Side chains at an interface: a two-helix minibinder against a DUF2730 family protein

One arginine on a helix of the target draws more of the binder toward it than any other residue of the site. The starting binder reaches it from both of its own helices, with greasy side chains lying against it and two acids pairing with its positive charge. The target is a DUF2730 family protein from Vibrio, and the sequence shown may be one domain of it. The binder is an 83-residue minibinder, two helices joined by a short turn. Everything said here about structure and binding is computed; nothing has been measured in an assay, and whether any of these designs truly binds is unknown.

Target sequence: MAGNAVNWTYVAVATANAVIAVSGWVYASKTQDSRAKRQAKNSESGRLIDKVEELFDSLVEHINDDWDSDEAIRNSYQKRVAMISKLRFLMIKIHEVDSSLPSIDHDVLKDLRKLLTNDVKASNLVKNQTVARVISNSERLLTKYSKKFD

Starting design: SALVEDYRIRRGQNSLVMQQIRGEIRDVQEALARVRAAGPGSPEAQAQIATLRKELAFLREELRERQEQDRELLEAERAAAAA

The predicted pose of the binder on its target:
Amino acid sequence: MAGNAVNWTYVAVATANAVIAVSGWVYASKTQDSRAKRQAKNSESGRLIDKVEELFDSLVEHINDDWDSDEAIRNSYQKRVAMISKLRFLMIKIHEVDSSLPSIDHDVLKDLRKLLTNDVKASNLVKNQTVARVISNSERLLTKYSKKFD
Amino acid sequence: SALVEDYRIRRGQNSLVMQQIRGEIRDVQEALARVRAAGPGSPEAQAQIATLRKELAFLREELRERQEQDRELLEAERAAAAA
Repeated sequence: MAGNAVNWTYVAVATANAVIAVSGWVYASKTQDSRAKRQAKNSESGRLIDKVEELFDSLVEHINDDWDSDEAIRNSYQKRVAMISKLRFLMIKIHEVDSSLPSIDHDVLKDLRKLLTNDVKASNLVKNQTVARVISNSERLLTKYSKKFD
Repeated sequence: SALVEDYRIRRGQNSLVMQQIRGEIRDVQEALARVRAAGPGSPEAQAQIATLRKELAFLREELRERQEQDRELLEAERAAAAA
């Protein structure tokens, strides 16, 4: 009783195909895992960057609402100092989540302190100039964050 | 007088900003200490130290500017009180 001879060409080809398929699955799995980690990092930094934009919008709204009198400006001083501290905190957190994004922008923080806590007098001219400078700082900072996504 | 009180309020407000800057200086000094304690020998650690030193210098300059403003406000307050 003789059985059929094993075709070693088929065995070799089947083995090679199995190695190729397993290697393909390992590579695809690693690529998918790396992409998921990058998506999670980008989502968290995006959320923090949205909070930076919200903070600047709140600053503009505050100036538009409260630059009507020297007393209103004076009474909200501590609020503006706290908002600058929160901006610095957000800058730190964004860089911690994604070190390819810039660290603290000291020029923005110093400009905002100068605009919001130095010798501020109520007038429509000063209000409009202050809003323009806050928006300018917002755009400059947010542009630095958006360049990563090109 | 109203003028003297205005200068006192402005000095109090400036003091709050100086306190904020001092807190930031303290935070940077603590970050420097952590990097140095963790082993500063790598190029990455040295770059981090250089960045933190530059931040510290920038904050110290800002604090000096605010201290000068405080001196100017005090002098103005005293001049207003003498009139």

The arginine is the target's R113. In the starting design, V17 and I21 of binder helix 1 lie against it, Q20 hydrogen-bonds to it, and E24 on helix 1 and E62 on helix 2 form salt bridges with it. Around it the site divides into regions. At one end, binder D6 pairs with target R74, and Q13 makes hydrogen bonds at R74 and Y77. At another, binder helix 2 places E55 and F58 against target H106, with F58 also against K110. Near the loop that follows the R113 helix, binder R10 pairs with D119 and R66 hydrogen-bonds to T117 and N118. Each variant below is compared with the working design, which is at first the starting design.

The first variant carries two replacements, R10Y on helix 1 and R66K on helix 2, and its predicted binding is weaker. R10 had a salt bridge with target D119; the tyrosine only rests against that residue. R66 had hydrogen bonds to T117 and N118, of which lysine keeps the one to N118. The salt bridge between binder D6 and target R74 is lost as well. An uncharged tyrosine cannot pair with an aspartate, which may be part of the cost, but the two replacements came together and their shares cannot be separated. The working design is unchanged.

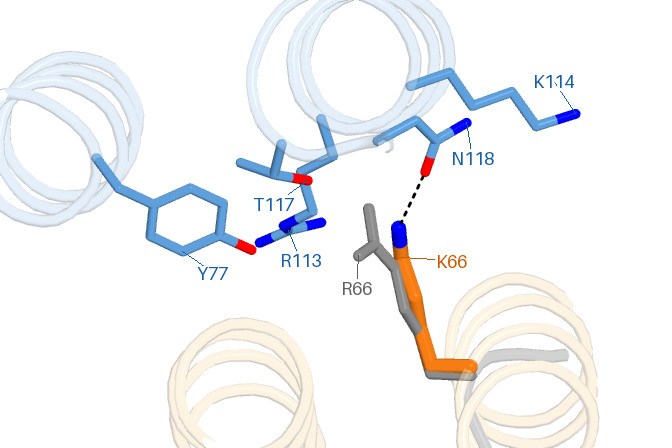
Close-up of R66K, with the old side chain in gray, the new one in orange and target residues Y77, R113, K114, T117 and N118 in blue. Throughout, dashed lines are the polar contacts of just the one model drawn; a bond that most other predictions lack is treated as absent in the text.

The next variant makes one replacement, R36L, near the end of helix 1 just before the turn, and predicted binding becomes much stronger. Neither the arginine nor the leucine has a lasting contact with the target, so the interface does not explain the gain. The replacement exchanges a charged side chain for a greasy one, and its effect may lie within the binder itself, though the contacts cannot confirm this. R36L is carried forward into the working design.

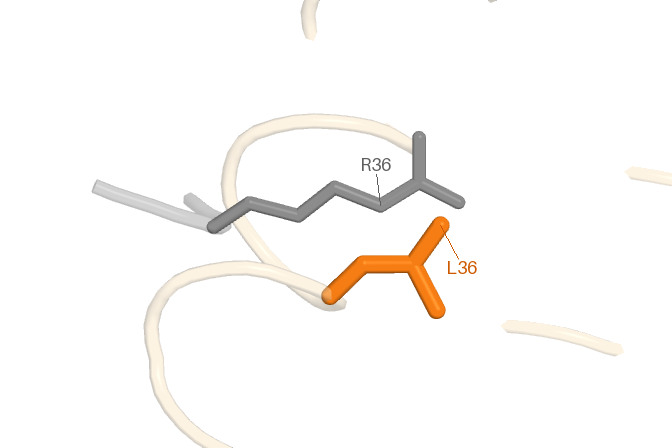
Close-up of R36L, where no target residue is close enough to be drawn.

E62I and R66Q, both on helix 2, are then tried together, and the pair is predicted to weaken binding greatly. In the working design E62 lies against target K110 and forms a salt bridge with R113, while the side chain of R66 hydrogen-bonds to T117 and N118 and to the backbone of R113 and T117. For the new residues the model gives no placement reliable enough to read contacts from. Isoleucine has no charge to offer an arginine, a plausible contributor, but the pair does not show which replacement matters more. Neither is kept.

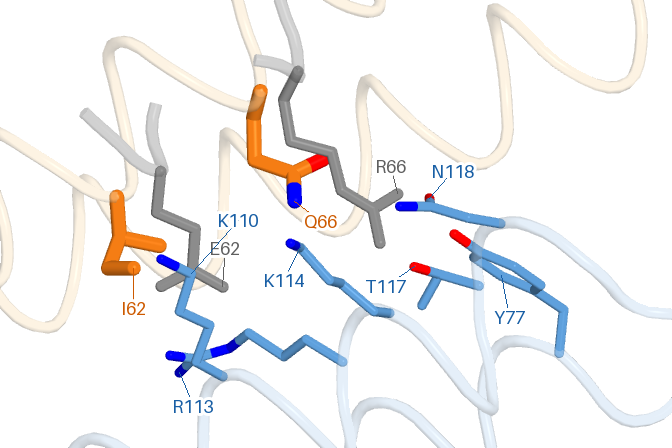
Close-up of R66Q and E62I, with target residues Y77, K110, R113, K114, T117 and N118.

With F58W, a replacement in the middle of helix 2, predicted binding is much weaker. The phenylalanine lies against both H106 and K110 of the target; the tryptophan keeps H106 but loses K110, while binder E62 gains contact with R113. Tryptophan is the bulkier aromatic, and the extra size may fit poorly here. The working design keeps F58.

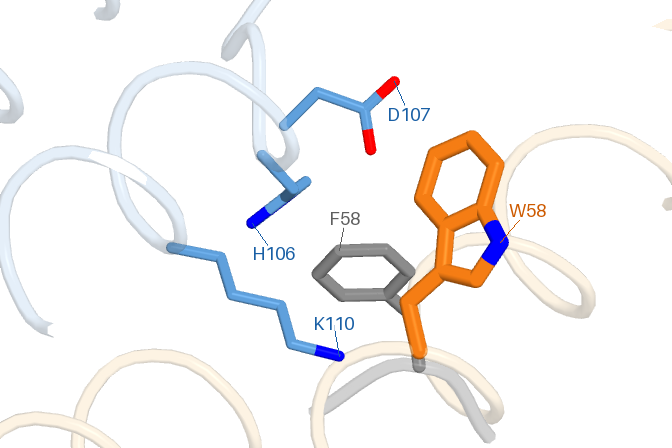
Close-up of F58W, with target residues H106, D107 and K110.

Two helix 1 replacements, I9F and I21M, make up the following variant, and predicted binding is weaker. Both new side chains stay where the old ones were, F9 against target R74 and M21 against R113. The recorded loss is elsewhere: binder Q20 no longer hydrogen-bonds to S85. That missing bond may account for some of the decline, but the contacts at the two changed positions do not explain it. Both isoleucines stay in the working design.

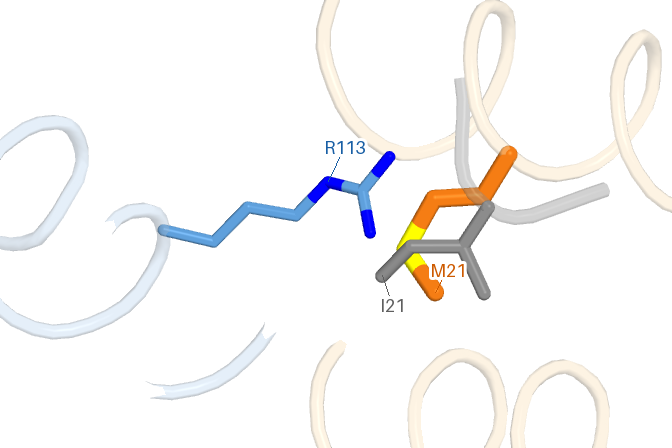
Close-up of I21M, with target residue R113.

The replacement Q19I, also on helix 1, gives much weaker predicted binding. Position 19 has no lasting contact with the target with either residue, so the interface offers no explanation. Trading a polar side chain for a greasy one could affect the binder on its own, but that remains a guess. Q19 is retained.

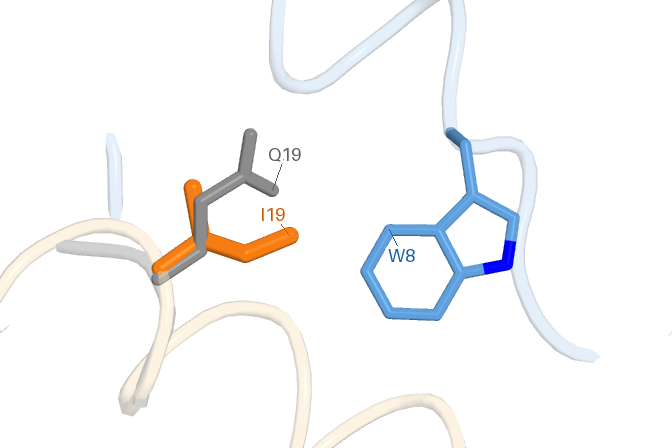
Close-up of Q19I, with the old binder laid onto the new pose and target residue W8 drawn.

E55Y and F58D, one helical turn apart on helix 2, come next as a pair, and predicted binding is stronger. At position 55 the glutamate already lay against target H106, and the tyrosine does the same. At position 58 the phenylalanine gives up its contact with H106 and K110 for an aspartate that forms a salt bridge with K110, although it also sits close to D107, which has the same negative charge. Helix 1 gains too: binder Q20 now lies against I84, and E24 both touches and hydrogen-bonds to H106. An acid suits the lysine, and an aromatic ring suits a histidine neighbor, so either replacement could contribute; the pair alone cannot say which does. Both are carried forward.

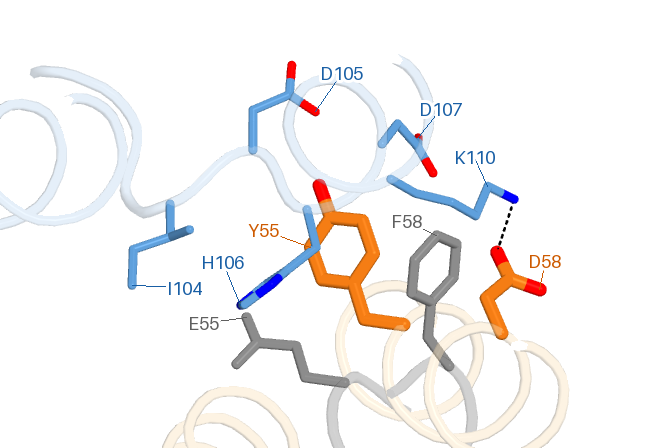
Close-up of E55Y and F58D, with target residues I104, D105, H106, D107 and K110.

N14Q, on helix 1, leaves predicted binding about the same. Asparagine makes only slight contact with target Y77, and so does glutamine. The two side chains carry the same amide group and differ in length, which fits the lack of a clear effect. The working design keeps N14.

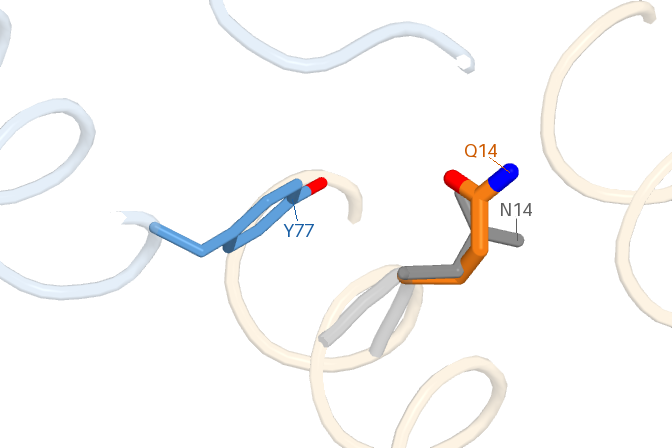
Close-up of N14Q, with target residue Y77.

The replacements Q20H on helix 1 and L59I on helix 2 together produce no clear change in predicted binding. Q20 hydrogen-bonds to the backbone of target V81 and to S85 and R113, and lies against I84. H20 loses the bond to V81, keeps those to S85 and R113, and adds contact with S85, R88 and R113. I59 stays against H106, as L59 did. Nearby, binder D58 gains a hydrogen bond to H106, while K54 loses its salt bridge with D107. Gains and losses may roughly cancel. Neither replacement is kept.

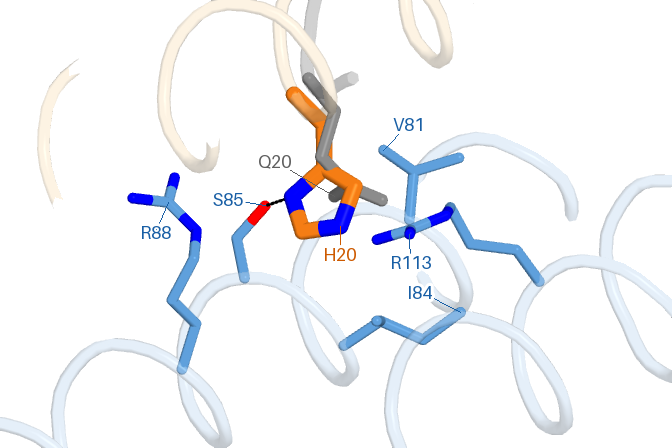
Close-up of Q20H, with target residues V81, I84, S85, R88 and R113.

Y55Q and R66Y, both on helix 2, are predicted to weaken binding greatly. Q55 still lies against target H106, but it is no longer aromatic. Y66 has only slight contact with R113, K114, T117 and N118, where the arginine had hydrogen-bonded to T117, including its backbone, and to N118. The salt bridge between binder K54 and target D107 is also gone. The lost hydrogen bonds are a likely part of the cost, though the two replacements are not separated. The working design stands.

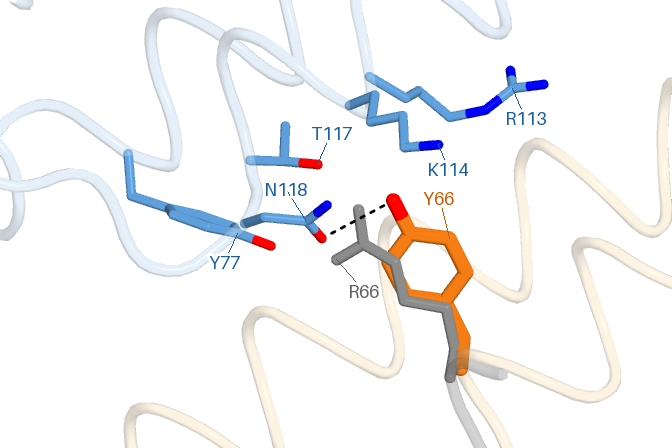
Close-up of R66Y, with target residues Y77, R113, K114, T117 and N118.

Y55S tests position 55 alone, and predicted binding is weaker. Where the tyrosine lies against target H106, the serine only grazes it. Two other contacts disappear, the hydrogen bond from binder Q20 to R113 and the salt bridge from K54 to D107. Serine is small and has no ring, so it probably leaves H106 poorly covered. Y55 remains.

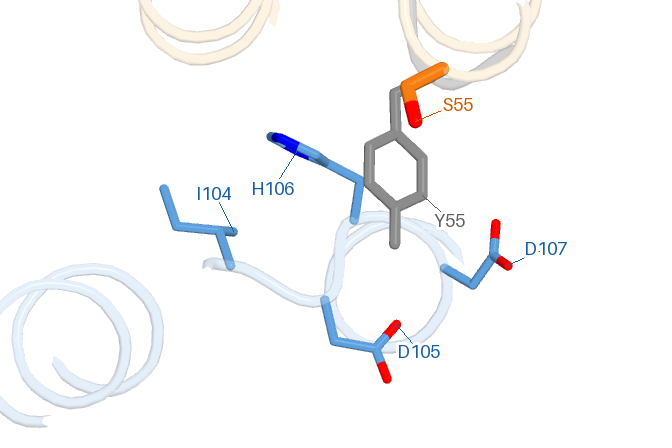
Close-up of Y55S, with target residues I104, D105, H106 and D107.

When Y55N and R66M are combined, predicted binding is much weaker. N55 still touches target H106, but M66 has no lasting contact, so the hydrogen bonds to T117 and N118 are lost. Binder E65 gains a salt bridge with K114, while E24 loses its contact with R88. Methionine's side chain cannot replace the arginine's hydrogen bonds, a probable factor in a result the two changes share. Neither is adopted.

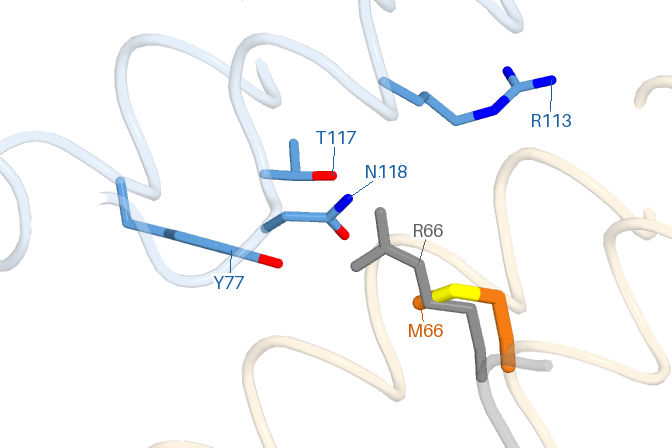
Close-up of R66M, with target residues Y77, R113, T117 and N118.

On helix 1, Q13V and V17S together make predicted binding much weaker. Q13's side chain hydrogen-bonds to the backbone of target R74, its own backbone bonds to Y77, and it also lies against Y77. V13 keeps only greasy contact, with Y77 and T117. V17 lies against Y77 and T117; S17 instead hydrogen-bonds to T117. Binder R66 also loses its bond to the backbone of T117. Valine's side chain cannot hydrogen-bond, which may explain part of the loss. The original pair is kept.

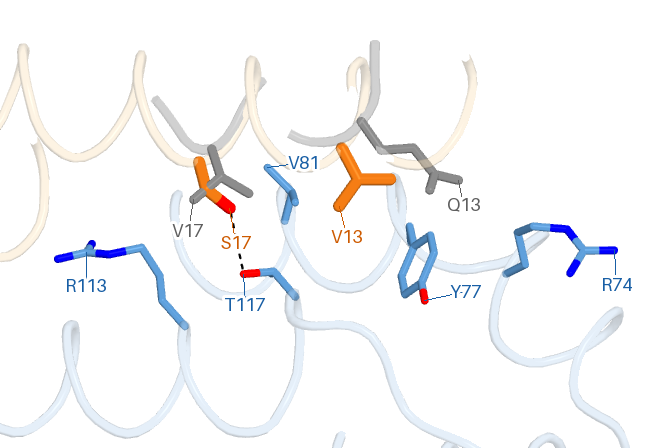
Close-up of V17S and Q13V, with target residues R74, Y77, V81, R113 and T117.

Q13V returns in another combination, this time with R66H on helix 2, and predicted binding is weaker. V13 again touches Y77 without either hydrogen bond, and H66 has no lasting contact with the target. Binder L16 shifts from Q78 to V81, V17 loses Y77, Q20 loses its bond to R113, and D27 gains contact with I104. The hydrogen bonds lost at both changed positions fit the decline, but their shares are unknown. The working design does not change.

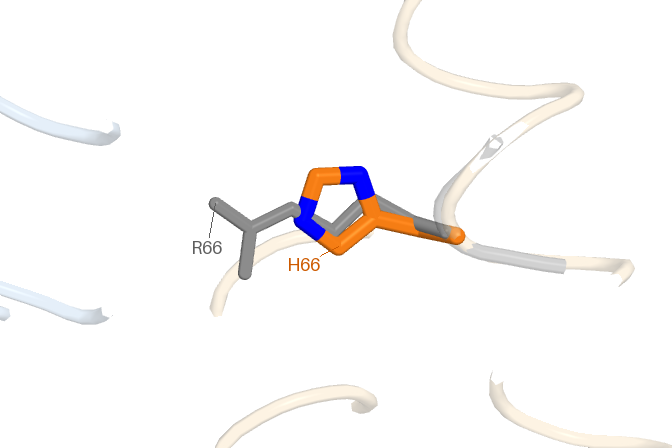
Close-up of R66H, with the old binder laid onto the new pose and no target residue close enough to be drawn.

R66Q, now by itself, gives weaker predicted binding. The arginine's bonds to target T117 and N118 are replaced by a slight brush against N118. Glutamine is shorter and uncharged, and it seems unable to cover both loop residues. This variant isolates position 66, and R66 stays.

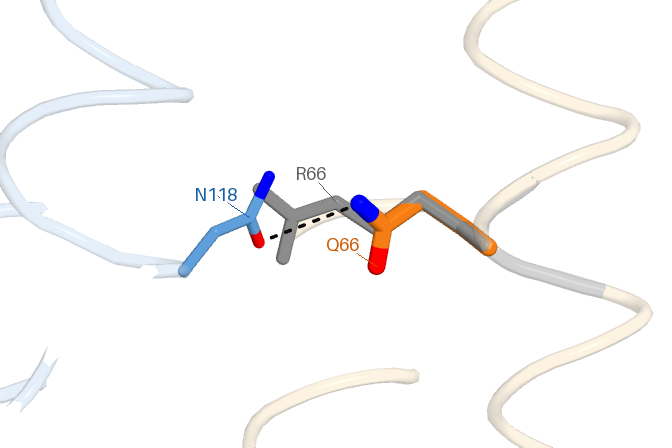
Close-up of R66Q, with the old binder laid onto the new pose and target residue N118 drawn.

Y55N is paired with R66N in the next variant, and the two are predicted to weaken binding greatly. N55 keeps its contact with target H106, while N66 makes no lasting contact, and the salt bridge between binder K54 and D107 is lost. Asparagine is much shorter than arginine, a likely reason the loop contacts vanish, though position 55 changed too. Both original residues are retained.

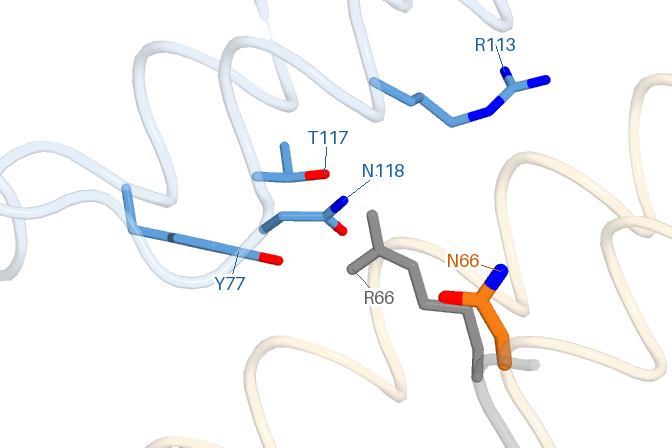
Close-up of R66N, with target residues Y77, R113, T117 and N118.

I21S changes helix 1 where it faces target R113, and predicted binding is weaker. The isoleucine lies against R113; the serine hardly reaches it. Binder Q20 loses its contact with I84 and its hydrogen bond to R113, while Y55 gains contact with D107. A small polar side chain offers little greasy surface, which probably contributes. I21 is kept.

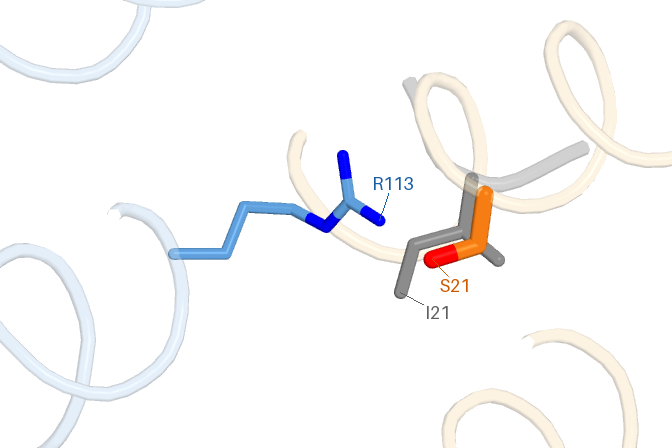
Close-up of I21S, with target residue R113.

Y55I and Q69M, both on helix 2, again weaken predicted binding. I55 stays against target H106, and M69 touches N118 as lightly as Q69 did. The recorded losses are on helix 1, where E24 gives up contact with H106 and L109, and V28 gives up H106. Isoleucine is greasy but not aromatic, which may matter beside a histidine, though Q69M came with it. The working design is left as it was.

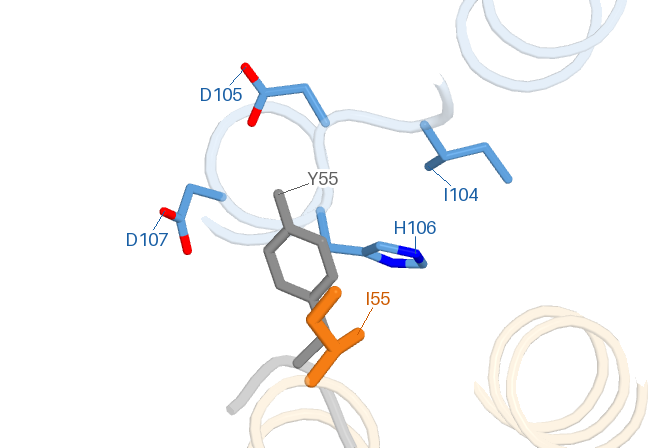
Close-up of Y55I, with target residues I104, D105, H106 and D107.

The best design overall is therefore the starting sequence with R36L, E55Y and F58D, and its predicted binding is much stronger than that of the starting design.

Final design: SALVEDYRIRRGQNSLVMQQIRGEIRDVQEALARVLAAGPGSPEAQAQIATLRKYLADLREELRERQEQDRELLEAERAAAAA

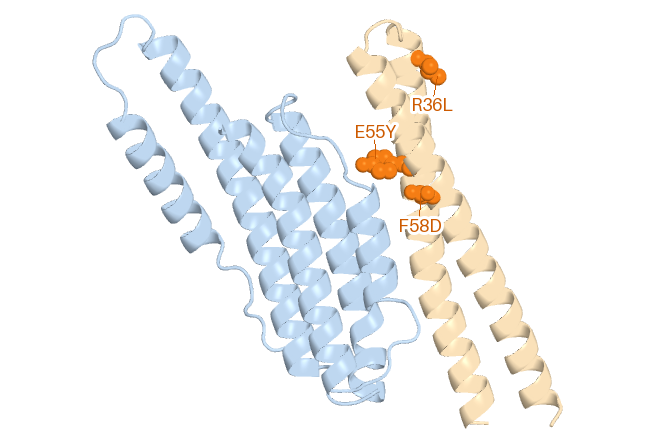
The whole final complex, target in pale blue and binder in pale orange, with the side chains that differ from the starting design shown as orange spheres.

What does this target want from a binder? The predictions favor an arginine at position 66, hydrogen-bonded to T117 and N118. Lysine, glutamine, tyrosine, methionine, histidine and asparagine all lose the bond to T117, and all come with weaker predicted binding, although only glutamine was tried alone. Beside H106, they favor tyrosine at position 55. Serine alone is weaker, and glutamine, asparagine and isoleucine are weaker in combinations, even where they still touch the histidine.

Near K110, an aspartate at position 58 belongs to the improved pair, but its own share is unproven, and its closeness to D107 may carry a cost. Tryptophan at that position, tried while glutamate was still at 55, is best avoided. Against R113, a greasy isoleucine at position 21 is favored over serine; methionine was tried only alongside another change. The acids E24 and E62 suit the same arginine by charge, but E24 was never replaced, and E62 was replaced only in a pair.

At the R74 and Y77 end, glutamine at position 13 supplies hydrogen bonds that valine lacks, and both pairs containing that valine are weaker. R10 facing D119 makes sense by charge, though it too was tested only in a pair. Positions 14 and 20 look more tolerant of the changes tried. Finally, positions without target contact still count: leucine at 36 is strongly favored and isoleucine at 19 strongly disfavored, for reasons the contacts do not reveal.